# Redesigning a minibinder against a Tenacibaculum thioredoxin family protein

A tryptophan, set in a loop just ahead of a pair of closely spaced cysteines, marked the binding site on this thioredoxin family protein from Tenacibaculum. The binder was a small helical protein of 82 residues.

Target sequence: MKNIILTLFFFISTFLNAQKANGIIWHDNIEVSVKRALKENKQVLVYFSGSDWCKPCMELKTKVFDSTFFKKEVENKYVLVNIDFVLDRKKLTKEHLEYIEKSAEKYNEKGAFPLVIILSKKGKVIQSIDGYKSETAEYYVNTYLK

Starting binder sequence: EEIKEKRKALNEMVRDAKEKVKKGELSPKFGYILLKRYLKGIKELKEKKTKEEKKEAKEFYKLLKKKGIKFNKDLYKEFIKN

Computed backbone of the complex, before any changes:
Amino acid sequence: MKNIILTLFFFISTFLNAQKANGIIWHDNIEVSVKRALKENKQVLVYFSGSDWCKPCMELKTKVFDSTFFKKEVENKYVLVNIDFVLDRKKLTKEHLEYIEKSAEKYNEKGAFPLVIILSKKGKVIQSIDGYKSETAEYYVNTYLK
Amino acid sequence: EEIKEKRKALNEMVRDAKEKVKKGELSPKFGYILLKRYLKGIKELKEKKTKEEKKEAKEFYKLLKKKGIKFNKDLYKEFIKN
């Protein structure tokens, strides 16, 4: 008797659990993340950054997104997406660079960096936070991400 | 000091973006988004714009127009006026 079916089910379960054990995960695709958020009964937080040029984006990341307060407060509320508008074209494929441009046309036409938007599990924009004013992690989360 | 670092980063970003658009390494639409960020970012510093900053914005604006970008001219006009 072949046990291949049991091995496949075990492998799938282990794969899903490993993602949660490795801390906060930032995805790179909004549409996939909306589907995940619907399945998990969460919202989507989309962070538009410029990791190799945007000083206020770097500050937001270090003071808020990298904090233990943010990690604790968001892990059960949001699927996290980072759309990184890098200038170093070697970091990403041509297809992904085109995806970043299309996402900005849809959600960030003004060219705000940083920009944080909150999407419902159905993909509707329900909040937009333009810029970063050097808020503490506690103030930022409690004010904008409840 | 913080203003000086933000200003330096914005100026480096816009020069790099402009050169990449010239070389075909960055799409004109991508460049336009970055130009808008530059114009807004320099304005937010609430300091007098240098001649070099106005020149850089003008050159990038003309490049993007030549590449077929449709502009909202209000942002550019406000930048060069102040």

Nothing here was measured, and all structures and binding effects were computational predictions.

The binder met the target with helix 1, helix 2 and the loop between them. Facing it were the target's hydrophobic W53, F85, L87 and F113, along with charged residues including K55, R89, E101, E105 and D130. Each mutant was built from the template, the best design so far, and compared with it. Changes were always made in the binder.

## M13V and A17Y

In helix 1, M13 lay against target W53 and L87, while A17 grazed L87. The M13V and A17Y mutations were predicted to compromise affinity severely. No reliable complex emerged. Valine may have lacked methionine's reach, or tyrosine may have crowded L87.

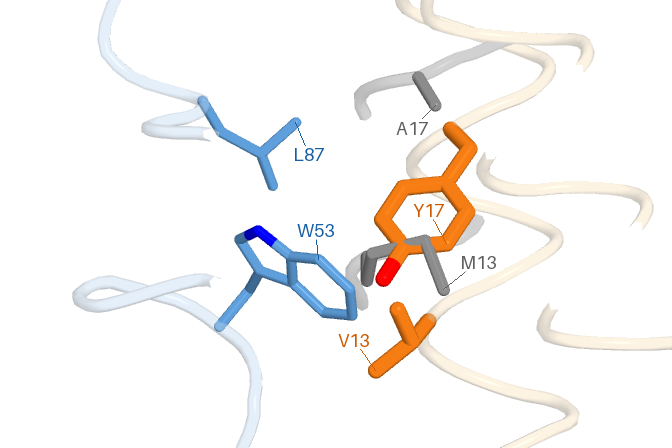
A17Y and M13V beside W53 and L87, with old side chains gray, new ones orange and target residues blue. These views use one predicted model apiece and draw its polar contacts as dashes; only those that persist from model to model count as bonds in the text.

## F30M and R37Y

In helix 2, F30 rested on target F85, I100 and E101, with a backbone hydrogen bond to E101. R37 lay along W53 and F113 and hydrogen-bonded to the F113 backbone. With F30M and R37Y introduced, predicted binding stayed about the same, and the template was kept.

M30 touched F85, E101 and A104, and Y37 still covered W53 and F113. Both hydrogen bonds disappeared, so preserved packing may have mattered more.

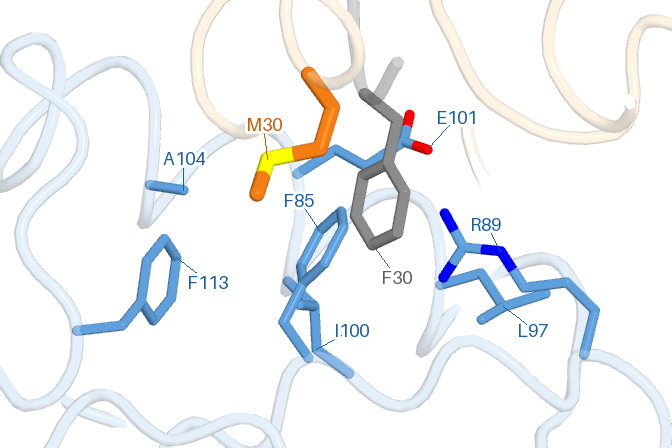
F30M among target residues including F85, I100, E101 and A104.

## K29Q and K40L

These helix 2 lysines formed salt bridges, K29 with target E105 and K40 with D130. Against the target, K29Q and K40L made for a worse predicted binder. Q29 only brushed E101 and E105, and L40 hardly reached K110. Losing charge pairing was a likely cost, though the two changes could not be weighed separately.

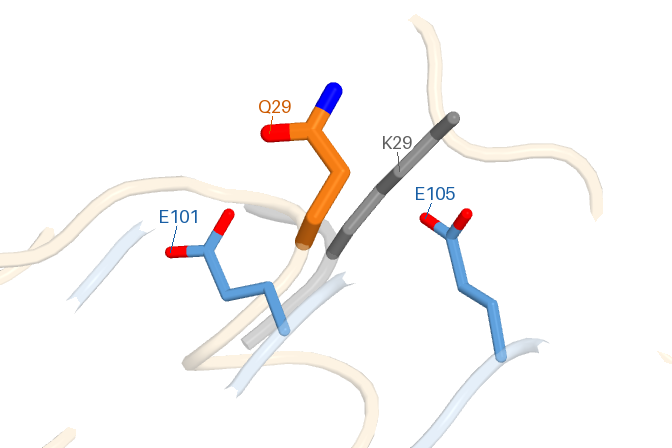
K29Q near target E101 and E105.

## F30R and L34M

F30 sat against target F85, I100 and E101, and L34, one turn along, touched W53. The predicted call on F30R with L34M was greatly reduced binding. The mutant could not be placed with confidence. Arginine may have been a poor fit beside the nonpolar F85 and positive R89, but methionine was not tested alone.

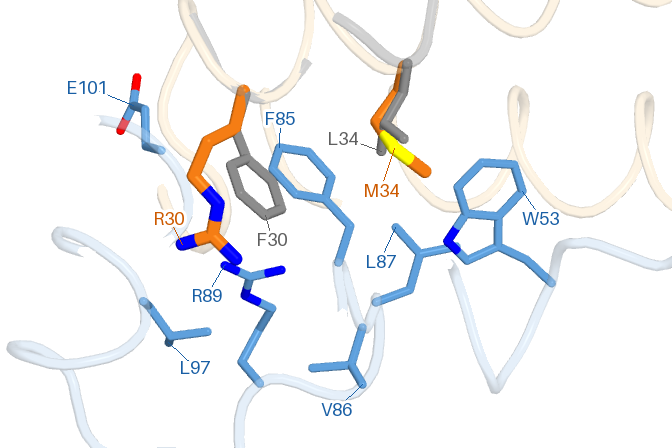
F30R and L34M laid onto the template's pose, near target W53, F85, R89 and E101.

## E5V and K40Y

E5 in helix 1 made slight contact with target K55, and K40 paired with D130. Set against the template, the E5V and K40Y mutant was predicted to bind more weakly. Neither new residue held a steady contact. Each change removed a charge complementary to its target neighbour, which probably explained the decline.

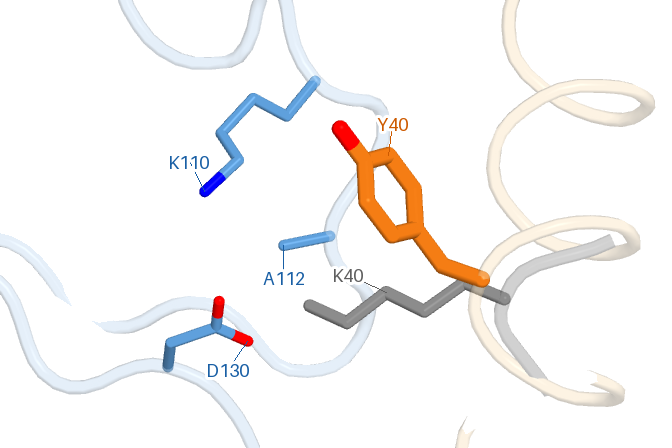
K40Y near target K110, A112 and D130.

## L26Q and L34Y

L26 in the binder's loop leaned on target R89, and L34 on W53. Should L26Q and L34Y be made, the prediction ran, recognition would deteriorate sharply. No dependable pose was found, leaving the cause uncertain. Both changes put polar groups where leucine had offered only hydrocarbon.

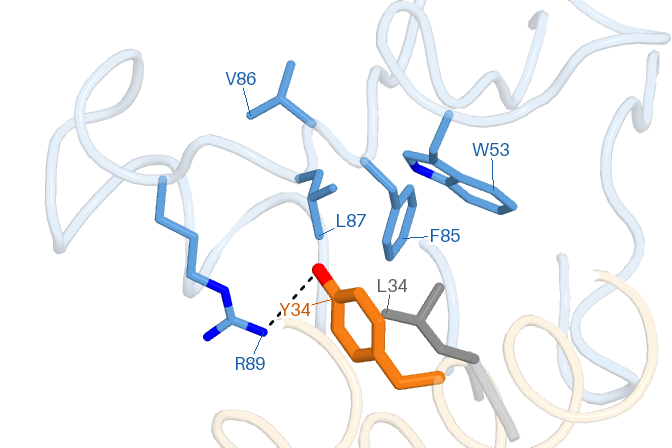
L34Y near target W53, F85, L87 and R89.

## K20R, F30V and R37Y

K20 in helix 1 lay against target R89, F30 against F85, I100 and E101, and R37 against W53 and F113. Together, K20R, F30V and R37Y compromised predicted affinity.

R20 touched L87 and hydrogen-bonded to its backbone, V30 kept F85 and E101, and Y37 kept both aromatic partners. Since R37Y had been tolerated alongside F30M, suspicion fell on the other changes. Valine branches close to the backbone and tends to suit helices poorly.

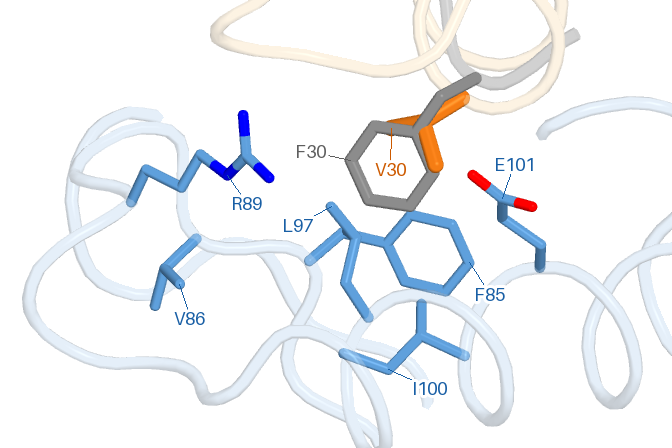
F30V near target F85, R89, I100 and E101.

## A17V, E25L and K36E

A17 skimmed target L87, the loop residue E25 skimmed R89, and K36 in helix 2 hydrogen-bonded to the E109 backbone. When A17V, E25L and K36E were introduced, modelled binding weakened drastically, with no trustworthy pose. One plausible culprit was glutamate at 36, which could not donate that hydrogen bond and brought negative charge toward E109.

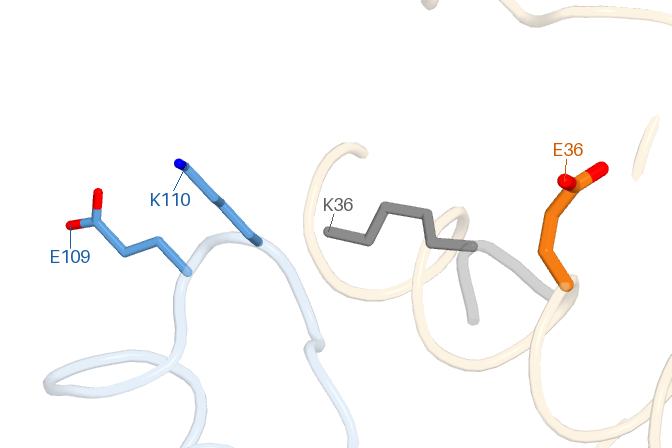
K36E beside target E109 and K110.

## E5D and K36Y

E5 lightly touched target K55, while K36 reached the E109 backbone. E5D and K36Y made for a far worse binder in the prediction, and its placement was uncertain. Aspartate preserved the charge at 5, so exchanging a flexible amine for a rigid ring at 36 seemed the likelier problem.

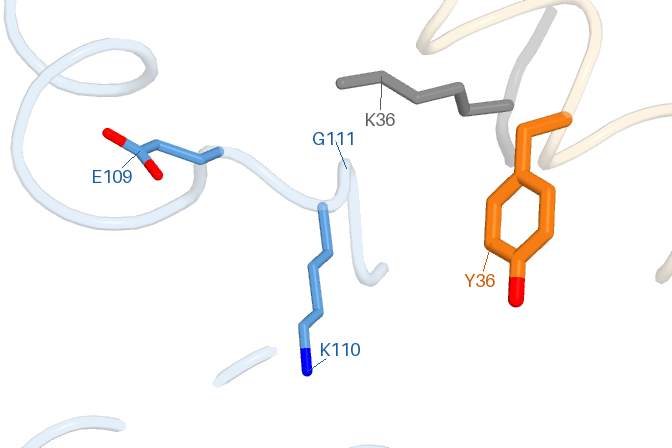
K36Y beside target E109, K110 and G111.

## D16N, S27I and I33L

D16 in helix 1 grazed target L87, S27 in the loop hydrogen-bonded to E101, and I33 in helix 2 contacted F85 and F113. For D16N, S27I and I33L, the computed verdict was a steep loss of binding. No convincing complex was available to explain it. Isoleucine lacked serine's hydrogen-bonding hydroxyl, and leucine may have fitted the aromatic rings differently.

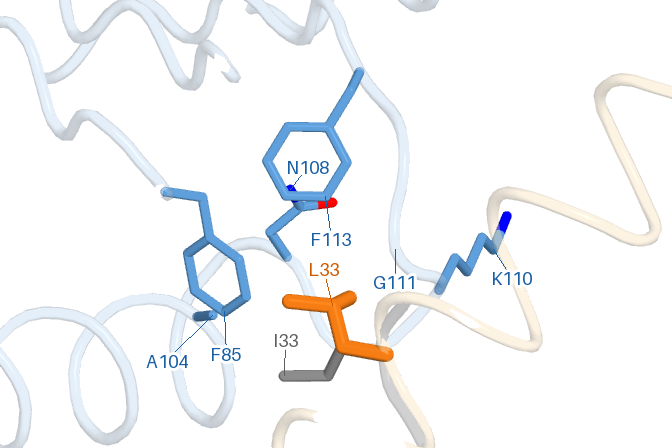
I33L laid onto the template's pose, near target F85, A104 and F113.

## M13R, F30E and R37N

M13 touched target W53 and L87, F30 touched F85, I100 and E101, and R37 spanned W53 and F113. Compared with the template, the M13R, F30E and R37N mutant was predicted to bind much more weakly.

R13 hydrogen-bonded to the W53 backbone but lost L87, and N37 bonded to the G111 backbone. E30 formed a salt bridge with R89, yet sat close to the like-charged E101. The new polar bonds apparently did not repay the cost of placing charges against a largely hydrophobic surface.

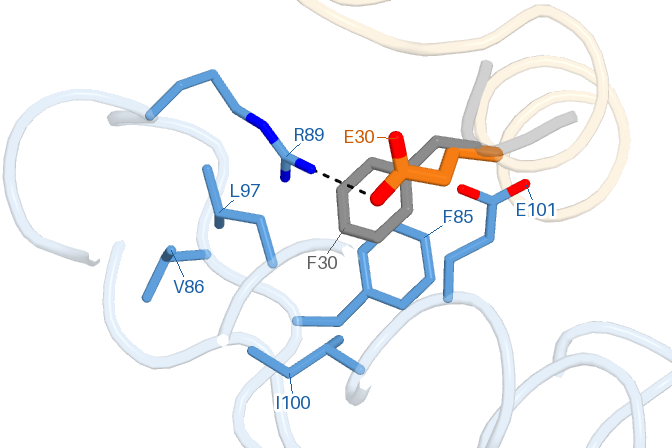
F30E near target F85, R89 and E101.

## A9W and L34Y

A9 in helix 1 rested against target K55, and L34 against W53. With A9W and L34Y, recognition was expected to deteriorate. The binder adopted a different pose, with W9 against D52, L87 and D88, and Y34 touching and hydrogen-bonding to E101. The original arrangement may have been unable to accommodate one or both side chains.

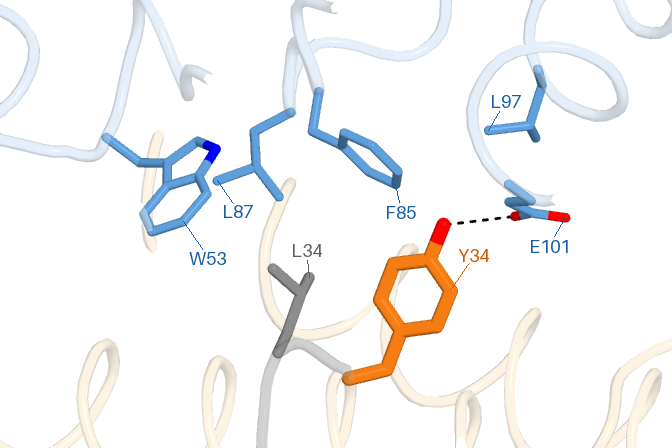
L34Y with target W53, F85, L87 and E101.

## F30A, R37H and K40R

F30 contacted target F85, I100 and E101, R37 lay on W53 and F113, and K40 paired with D130. The F30A, R37H and K40R mutations boosted predicted affinity, and this mutant became the template.

A30 still touched F85 and E101. H37 kept both aromatic partners and hydrogen-bonded to the G111 backbone, while R40 retained D130 and added A112. Binder D16 and K20 settled against L87 and I33 against A104, although the K29 salt bridge and K20's contact with R89 were lost. Smaller side chains may have let the helices seat differently, but no single change could take the credit.

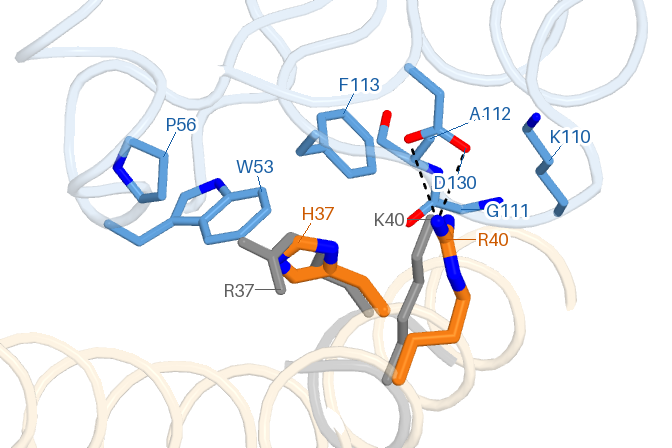
R37H and K40R near target W53, G111, A112, F113 and D130.

## M13Q and R40Y

In the new template, M13 touched target W53 and L87, and R40 engaged A112 and D130. Once M13Q and R40Y were introduced, predicted binding weakened. Q13 retained only W53, and Y40 lay against K110 with no salt bridge. The result fitted the earlier mutants lacking a positive charge at 40, though glutamine may have contributed.

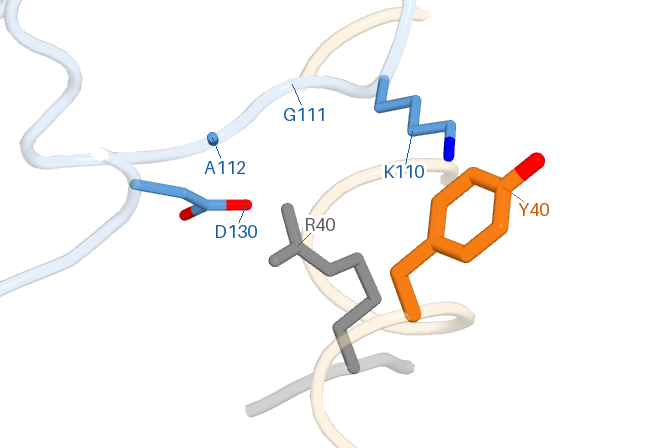
R40Y near target K110, A112 and D130.

## E25K and H37Y

E25 just reached target R89, while H37 lay on W53 and F113 and bonded to the G111 backbone. E25K and H37Y made for an essentially unchanged predicted binder, so the template stood.

K25 made a backbone hydrogen bond to R89, and Y37 preserved the aromatic contacts. Binder R40 left A112 and took over the bond to G111, perhaps compensating for the histidine.

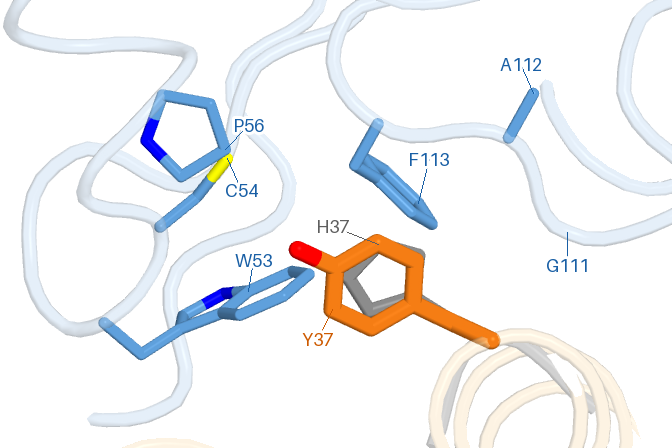
H37Y near target W53, G111 and F113.

## A30T and K36R

A30 touched target F85 and E101, while K36 bonded to the E109 backbone and lay along K110. The prediction for A30T with K36R was markedly reduced binding.

The contacts did little to explain this. R36 kept lysine's partners and T30 added a hydrogen bond to E101, though binder L34 lost touch with F85. Threonine, branched like valine, may have sat awkwardly in the helix.

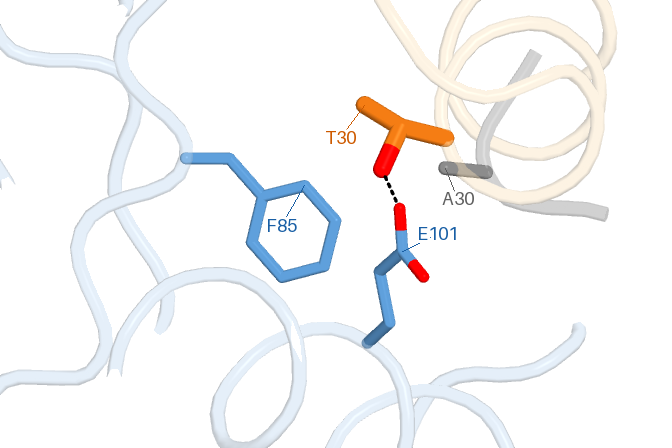
A30T beside target F85 and E101.

## A9D and L34F

A9 lay against target K55, and L34 now touched both W53 and F85. Relative to the template, the D9 and F34 mutant was predicted to bind more tightly, and it took over as template.

D9 added a salt bridge to K55, and F34 extended its contacts to L87. Either or both could have helped, despite binder R40 now lying near the like-charged K110. Phenylalanine offered a broad ring without tyrosine's hydroxyl, which may have suited this hydrophobic patch.

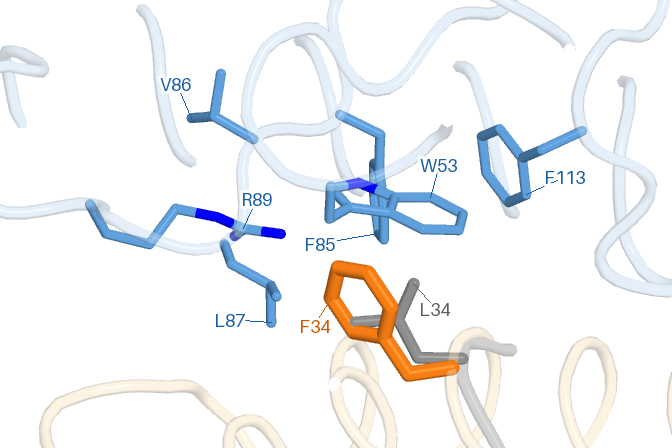
L34F among target residues including W53, F85 and L87.

## A30V, I33R and K36E

A30 contacted target F85 and E101, I33 contacted F85, A104 and F113, and K36 engaged E109 and K110. With A30V, I33R and K36E, recognition was predicted to deteriorate badly.

V30 kept its partners, but R33 abandoned both aromatic rings, touching A104 and bonding to the E109 backbone. E36 lost its hydrogen bond, binder F34 lost F85, and H37 lost its bond to G111. Disrupted hydrophobic packing probably contributed.

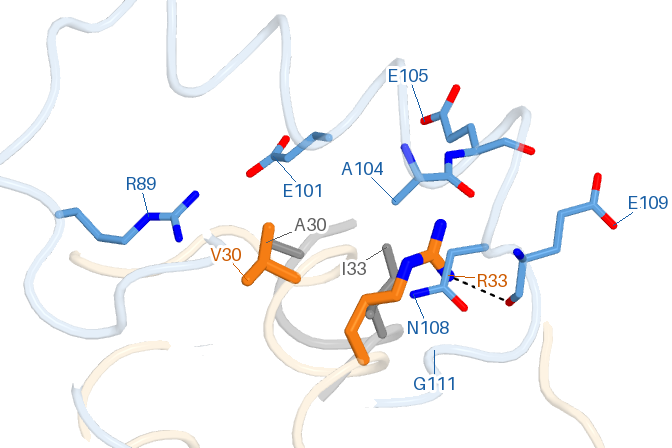
I33R and A30V near target E101, A104 and E109.

## The resulting design

The best design carried A9D, F30A, L34F, R37H and K40R. It was predicted to bind far better than the starting binder, with a confidently modelled interface.

Final binder sequence: EEIKEKRKDLNEMVRDAKEKVKKGELSPKAGYIFLKHYLRGIKELKEKKTKEEKKEAKEFYKLLKKKGIKFNKDLYKEFIKN

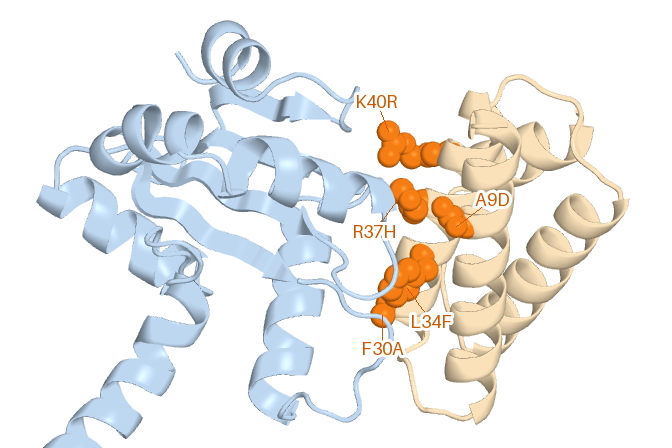
The whole final complex, with the target pale blue, the binder pale orange and side chains that differed from the start as orange spheres.

## What the target wanted

The predictions favored nonpolar cover for target W53, F85, L87 and F113, supplied by binder M13, I33 and F34. Position 37 suited a ring against W53 and F113, either histidine or tyrosine. Alanine sufficed at 30, where methionine was also tolerated in one pairing.

Around this core, they favored complementary polar groups: binder E5 and D9 for target K55, S27 for E101, K29 for E105, K36 for the E109 backbone, and a positive residue at 40 for D130.

Because changes came in groups, the warnings were inferences. The predictions argued against charges or early-branching side chains at 30, tyrosine at 34, bulk at 17, neutral residues at 40, and replacing M13, I33 or K36. Extra hydrogen bonds alone were no guarantee of better predicted binding.